The surface covered by the binder, on a cytochrome P450 from Gryllus longicercus, comprised an exposed strand, neighboring loops rich in hydrophobic residues, and a short helix leading into a charged loop. The binder was a 67-residue minibinder. All complexes described here were modeled, and every binding outcome is a prediction drawn from those models rather than a measurement.

Target sequence: MLTFLLAGFDTSAITLQCALYFLAKNPLVQEKALRELQNIFDAAGSTAVTPDTLQRMQYVEMIVYETLRMRPPVFLYIKKAGVDTPLVSSDLVVPAGASVIVSPRTVHMDPKLYPDPHVLDPERFSPENSAKRHPLAFIPFGAGKRACPVMY

Starting binder sequence: SEQFVIIYPRGENEVIALLVRLSKDKKELTVDRYEPDGKVTRYTATMDPKDATMEAILDIIIDLNQQ

Predicted structure:
């Protein structure tokens, strides 16, 4: 089941607009999505969208996730350090009172996490590839409390 | 000047930390990049004060990650 965790109508509309733009610019991706939909609806004998047909739209779901990676709805997550805070795996001690920022764009465009990050590639979000990914490597809606385990 | 820290994961138990400073006149950006192995690299960039937004700063940081 494709699940949008987006808040409000504007976020969903913007994501849909971005997905349509990406499909227009990527004909092979569009063709594969069309073939998936044709196979699903041919097998169902109908073009009705039901919970069952939605569950079978795996590639379409991968396109939505890749759209969210390239155009995340959340811009920043910001928290202030209450005390001088040593970071795990870093020599930086975050000074008390400093703003600490997690940026979805910075994470989603890191080529070590996403090779050729400017290329639309829905296969990044296949079940196999998604299972290998660090949980904080895909944060289109922000990280919430999970972004700050090192800010004590 | 304004300063803040950007953190993000880059692998299993690897965190990149960026200490970012914007000069008071918003013309100069300094980024100290802290790697997990203890290496610290300083980058500087010139900014147009009219365009010195968080989005512009993040664009610079993303470009640095391509290096």
């Amino acid at each position: 089941m494709l699940t949008f965790l987006l808040a409000g109508f504007d976020t969903s509309a913007i994501t849909l607009q971005c997905a349509l733009y990406f499909l227009a610019k990527n004909p092979l991706v569009q063709e594969k999505a069309l073939r998936e939909l044709q196979n699903i609806f041919d097998a169902a004998g109908s073009t009705a969208v039901t919970p069952d047909t939605l569950q079978r739209m795996q590639y379409v779901e991968m396109i939505v996730y890749e759209t969210l990676r390239m155009r995340p709805p959340v811009f920043l997550y910001i928290k202030k350090a209450g005390v001088d805070t040593p970071l795990v795996s870093s020599d930086l001690v975050v000074p008390a009172g400093a703003s600490v920022i997690v940026s979805p764009r910075t994470v989603h465009m890191d080529p070590k996490l996403y090779p050729d990050p400017h290329v639309l590639d829905p296969e990044r979000f296949s079940p196999e590839n998604s299972a290998k990914r660090h949980p904080l490597a895909f944060i289109p809606f922000g990280a919430g409390k999970r972004a700050c385990p090192v800010m004590y | 000047s304004e300063q803040f820290v950007i953190i993000y994961p880059r692998g299993e138990n690897e965190v990149i930390a960026l200490l970012v400073r914007l000069s008071k006149d918003k013309k100069e950006l300094t980024v100290d990049r802290y790697e997990p192995d203890g290496k610290v690299t300083r980058y500087t960039a010139t900014m147009d004060p009219k365009d010195a937004t968080m989005e512009a700063i993040l664009d610079i940081i993303i470009d640095l990650n391509q290096q």

In the starting model, the binder's first strand paired with the target strand through backbone hydrogen bonds to S99 and I101. The binder's helix lay across target F75, L76 and the stretch from S103 to P111. Each round made one or more replacements in the baseline, the best design up to that point.

Round 1 changed N to D at position 13, in a binder loop, and was predicted to leave binding about the same. Both residues hydrogen-bonded to target S89 through their backbone, an interaction that presumably depended little on the side chain. The starting design remained the baseline.

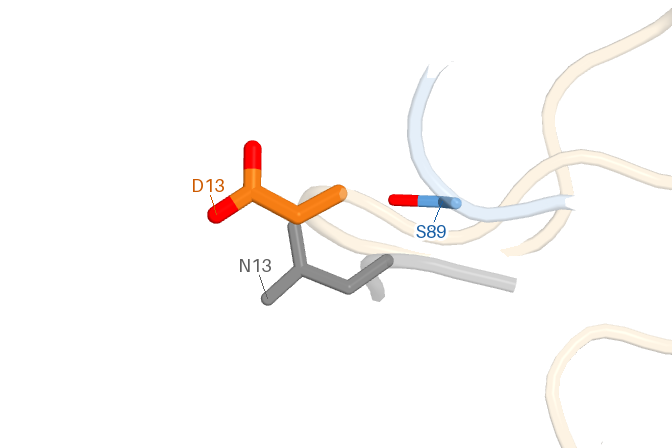
N to D at position 13 is shown beside target S89, with the old side chain gray, the new one orange and the target blue. These views use one predicted model apiece and draw its polar contacts as dashes; the text goes by what most predictions agree on, which may be fewer bonds.

In round 2, F to E at position 4 was computed to be strongly unfavorable and was discarded. The phenylalanine, on the first strand, had rested against target S99 and I101, whereas the glutamate variant could not be placed reliably on the target. A likely reason was that a carboxylate gave up the ring's nonpolar surface and was costly to desolvate beside an isoleucine.

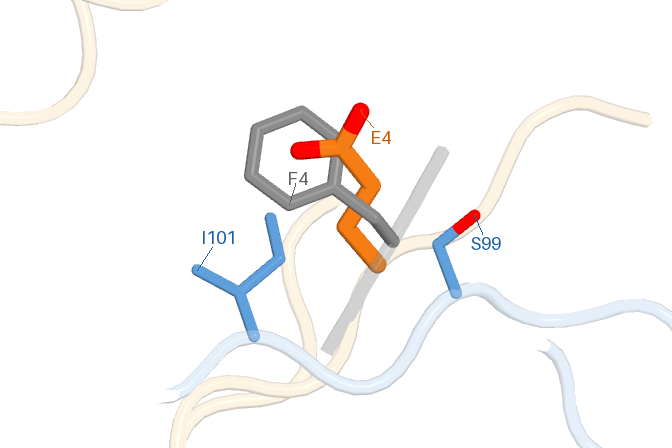
F to E at position 4 is shown with target S99 and I101.

Round 3 replaced P with Q at position 9, which was predicted to strengthen binding. Proline had packed against target H134 and L136; glutamine kept both contacts and added a hydrogen bond to H134. Binder I7 also reached target C148 and P149, and binder V15 met target S89 as N13 lost its bond there. The new polar contact may have helped, as may relieving the strand of proline's restricted backbone. This variant became the baseline.

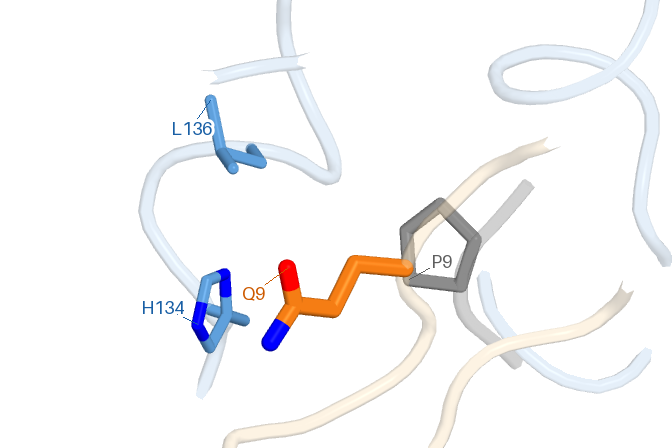
P to Q at position 9 is shown with target H134 and L136.

E to D at position 35, in round 4, was computed to be about neutral and was not kept. Neither acid made a lasting contact with the target from this place on the third strand, so shortening the side chain apparently had little to disturb.

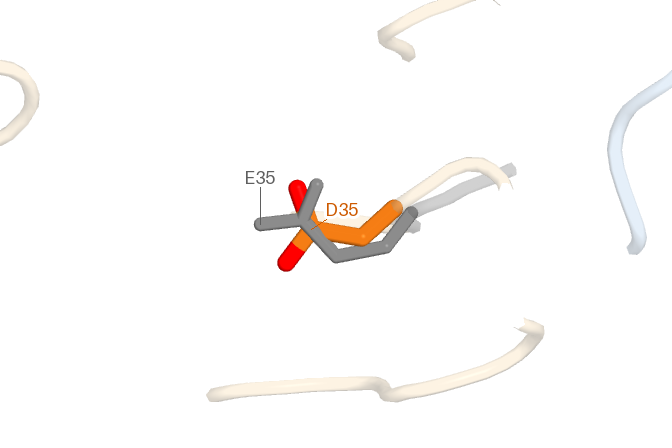
E to D at position 35 is shown, with no target residue near enough to draw.

Round 5 combined F to L at position 4, M to F at position 54 and E to D at position 55, and was predicted to weaken binding greatly. In the baseline, binder F4 lay against target S99 and I101, while the helix set M54 against target F75, L76 and I101, and E55 against F75. The variant gave no dependable binding arrangement and was dropped. Reshaping several side chains around one hydrophobic patch may have spoiled the fit, but no single replacement could be blamed.

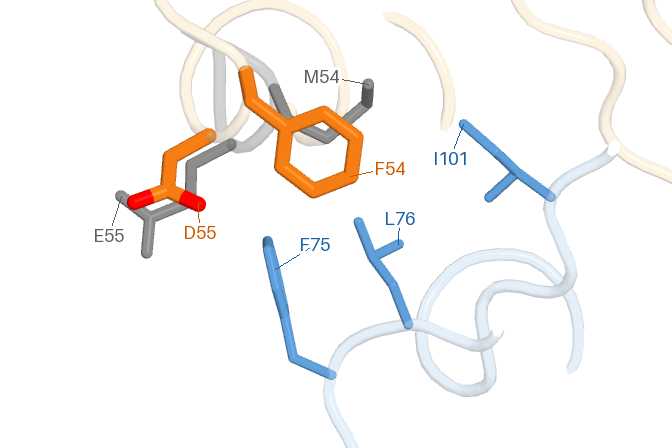
M to F at position 54 and E to D at position 55 are laid onto the earlier design's pose, beside target F75, L76 and I101.

In round 6, L to E at position 58 produced little predicted change in binding. This helix leucine had packed against target F75 and S103. Glutamate instead hydrogen-bonded to S103 and formed a salt bridge with target R105, while binder I6 and M54 lost touch with target I101. With polar partners within reach, the new interactions seemed roughly to repay the lost packing. The baseline kept its leucine.

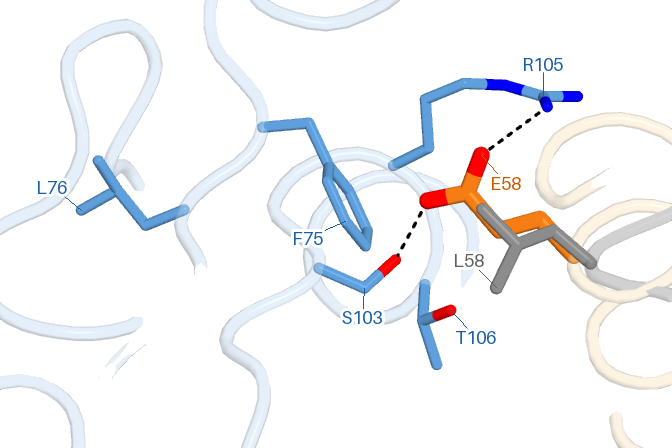
L to E at position 58 is shown with target F75, L76, S103, R105 and T106.

Round 7 brought together I to F at position 7, R to E at position 10 and Y to H at position 34, a set computed to be highly unfavorable. Binder I7 had nestled among target V100, V102, C148 and P149, R10 had formed a salt bridge with target D110, and Y34 had lain against target D91 and L92. The variant's placement was too uncertain to interpret, and it was set aside. Crowding by the phenylalanine and repulsion between the glutamate and D110 were both plausible, but the effects could not be separated.

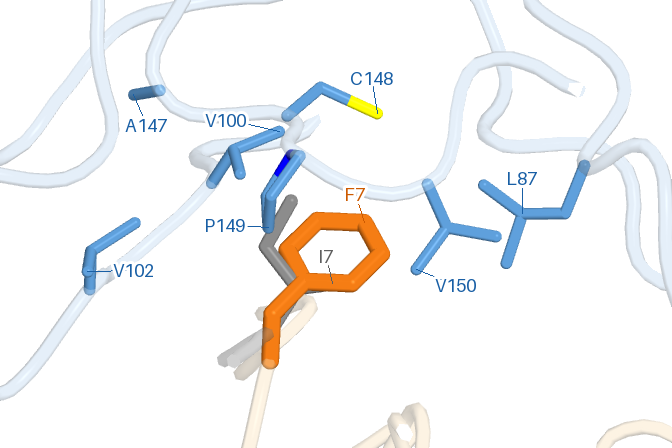
I to F at position 7 is shown among target residues including L87, V100, V102, C148 and P149.

Predicted binding hardly moved with Q to K at position 3, in round 8. Glutamine, early in the first strand, had rested on target P95, whereas lysine only grazed A98 and S99. The P95 contact therefore seemed to contribute little, and the baseline stood.

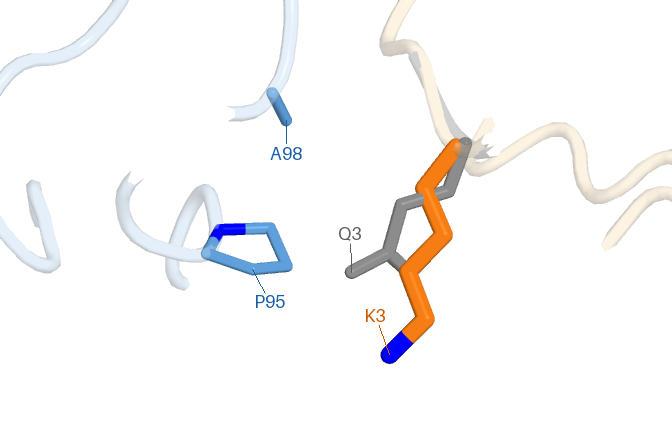
Q to K at position 3 is shown with target P95 and A98.

Round 9, I to A at position 61, was predicted to weaken binding and was not adopted. This helix isoleucine had only brushed target T106, and alanine made no persistent contact. So small a difference did not explain the result; the larger side chain may have supported the binder's own fold.

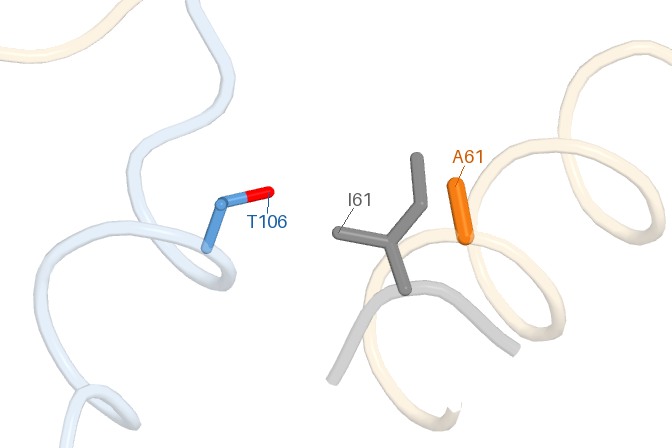
I to A at position 61 is shown with target T106.

In round 10, R to Y at position 10 was computed to be favorable. Arginine had paired with target D110, but it also held a positive charge close to target K112. Tyrosine gave up the salt bridge and kept the packing against K112 and L113, suggesting that a neutral ring suited this loop of mixed charges better. Contacts also shifted elsewhere: binder Y8 reached target L113 and V15 gained a backbone hydrogen bond to target S89, while I7 lost its backbone pairing with target I101. The tyrosine was carried forward.

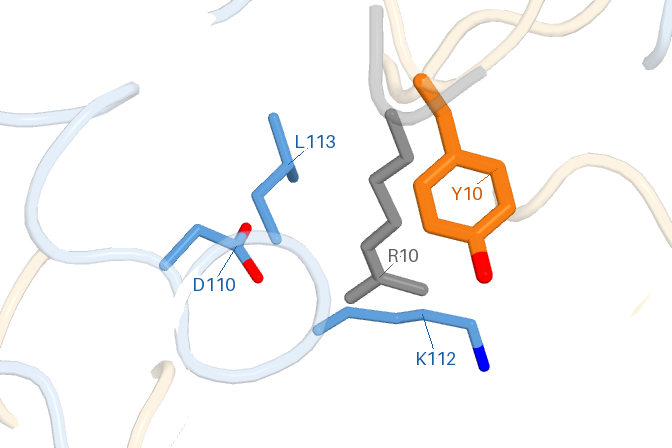
R to Y at position 10 is shown with target D110, K112 and L113.

Round 11 joined V to F at position 5, E to D at position 35 and M to I at position 47, and the combination was predicted to strengthen binding. Valine had packed only against target V94. Phenylalanine spread across L92, V94, P95, A98 and V100 while preserving the backbone bonds to S99 and I101. Binder E35 had by then acquired a salt bridge to target K112, which the shorter aspartate lost, and loop position 47 made no regular target contact with either residue. Fuller coverage of the hydrophobic patch was the likeliest explanation, although F5 was not tested alone. All three replacements entered the baseline.

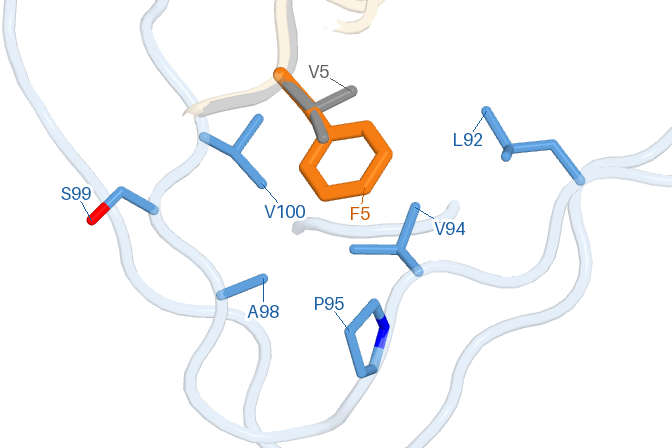
V to F at position 5 is shown with target L92, V94, P95, A98, S99 and V100.

Y to T at position 8, in round 12, was predicted to weaken binding sharply. From the first strand, tyrosine had lain across target T106, V107, D110 and L113 and hydrogen-bonded to D110. Threonine retained only the V107 contact. Although it also carries a hydroxyl and generally suits strands, it was apparently too short to span this surface, and the tyrosine stayed.

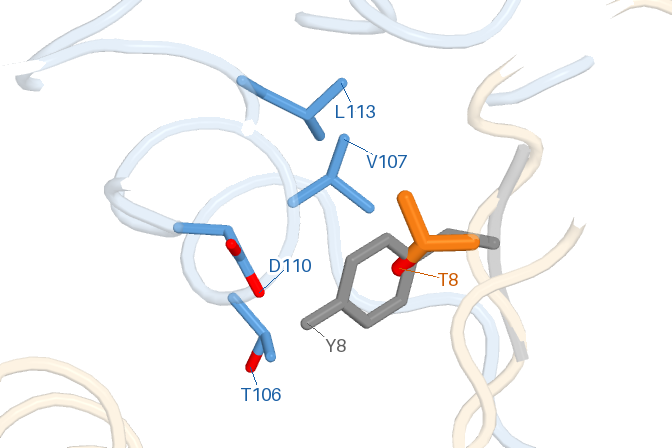
Y to T at position 8 is shown with target T106, V107, D110 and L113.

Round 13 changed G to S at position 11, with an essentially neutral computed effect. Both residues merely skimmed target H134 from the end of the first strand, and a new contact between binder E14 and target S89 brought no evident benefit. There seemed to be room for a small side chain, but the baseline was unchanged.

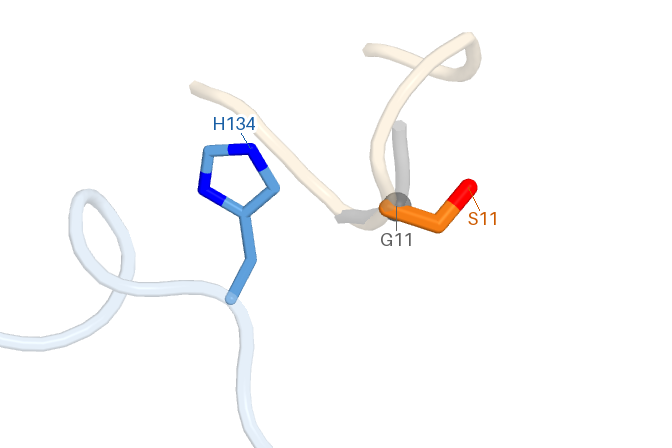
G to S at position 11 is shown with target H134.

In round 14, Y to W at position 34 was predicted neither to strengthen nor to weaken binding appreciably. The larger ring, on the third strand, kept its contact with target L92 and extended to S90, while binder I7 lost contact with target L87. The gain and loss may have offset each other, and tyrosine was retained.

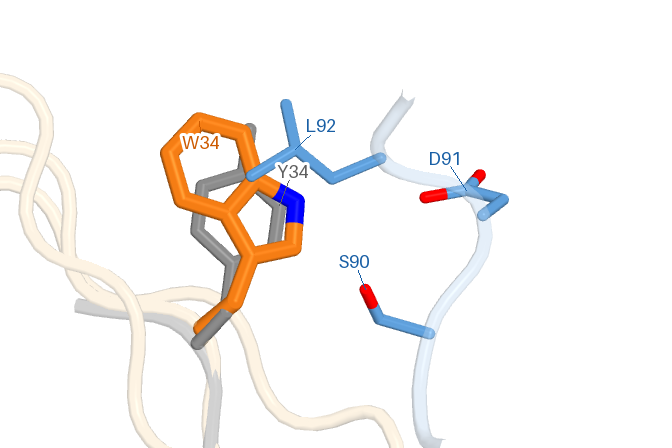
Y to W at position 34 is shown with target S90, D91 and L92.

Round 15, I to L at position 7, was computed to be unfavorable and was discarded. Isoleucine had fitted against target L87, V100 and V150. Leucine kept the latter two and reached V94 and C148, but left L87. Since the L87 contact had vanished without penalty in round 14, the contacts alone did not account for the outcome. Isoleucine's branching next to the backbone, which favors strand geometry, may have mattered.

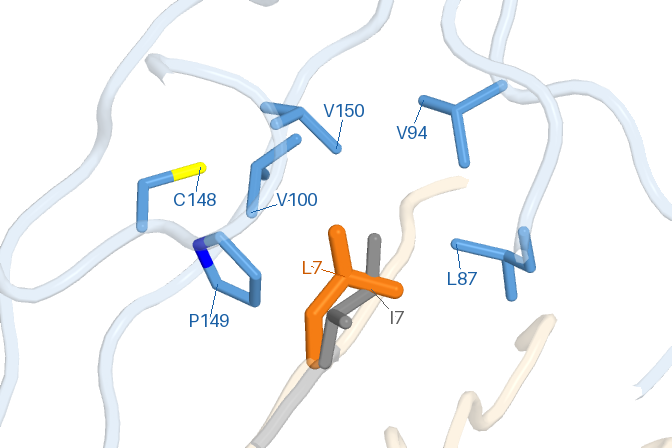
I to L at position 7 is shown with target L87, V94, V100, C148, P149 and V150.

F to L at position 4, made alone in round 16, was predicted to weaken binding. Leucine still met target I101 but no longer S99, and binder I6 and Q66 lost their packing against target T106 and P111, respectively. Taken with round 2, this suggested that the site preferred a broad ring to either a smaller hydrophobic group or an acid. Phenylalanine was kept.

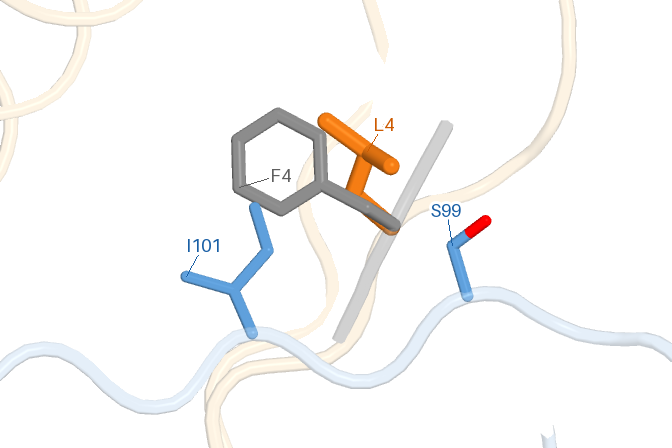
F to L at position 4 is shown with target S99 and I101.

In round 17, Y to R at position 8 was computed to be strongly unfavorable and was rejected. Arginine formed a salt bridge with target D110 and still touched V107, but lost the tyrosine's packing against T106 and L113. Binder I6, I7 and V15 also lost contacts. As with threonine, the missing ring seemed decisive, and a complementary charge did not make up for it.

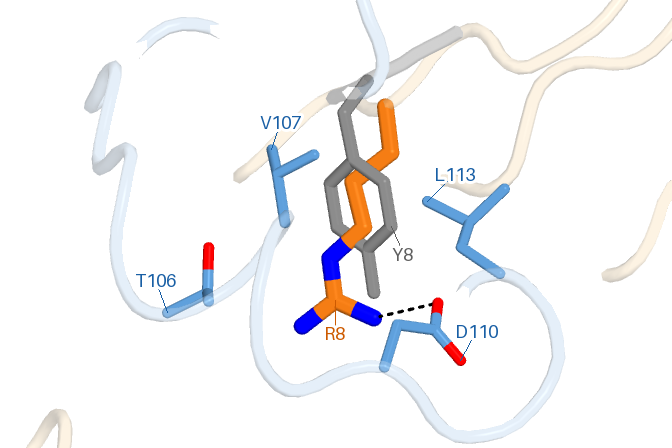
Y to R at position 8 is shown with target T106, V107, D110 and L113.

Round 18 changed E to D at position 12 and left predicted binding much as it was. In this binder loop, glutamate had made only glancing contact with target H134, whereas aspartate hydrogen-bonded to it. Such a bond at the rim probably gained little in competition with water, and the replacement was not kept.

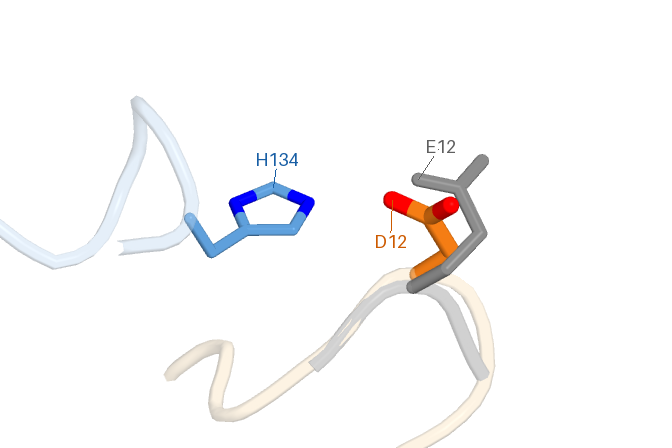
E to D at position 12 is shown with target H134.

The best design overall was the baseline established in round 11, carrying F5, Q9, Y10, D35 and I47. It was predicted to bind far more strongly than the starting design, and its interface was modeled with confidence.

Final binder sequence: SEQFFIIYQYGENEVIALLVRLSKDKKELTVDRYDPDGKVTRYTATIDPKDATMEAILDIIIDLNQQ

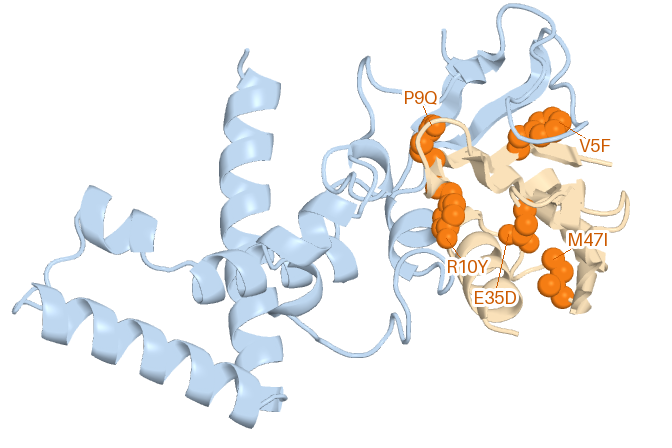
The whole final complex is shown with the target pale blue, the binder pale orange and the side chains that differ from the start as orange spheres.

For this target, the predictions favored a binder strand paired with the target backbone at S99 and I101 and lined with large, uncharged side chains. The preferred binder residues were phenylalanine at position 4, over target S99 and I101; isoleucine at position 7, among L87, V100 and V150; and especially tyrosine at position 8, spanning T106, V107 and L113 while hydrogen-bonding to D110. Glutamine at position 9, beside target H134, and tyrosine at position 10, against K112 and L113, were each computed to be favorable. Phenylalanine at position 5 probably helped by covering the patch around target V94, although its support came from a combined replacement.

The binder's helix completed the modeled interface, with hydrophobic M54, L58 and I62 covering target F75, L76 and the short target helix, acidic D59 pairing with target R105, and Q66 hydrogen-bonding to the backbone of target M109. Position 58 also accepted glutamate, and positions 3, 11, 12, 13, 34 and 35 tolerated the single replacements tried. The predictions argued against removing the ring at position 4 or 8, changing the branching at position 7, or trimming I61 to alanine. An added salt bridge or hydrogen bond did not by itself ensure stronger predicted binding, particularly when it came at the expense of well-fitted packing.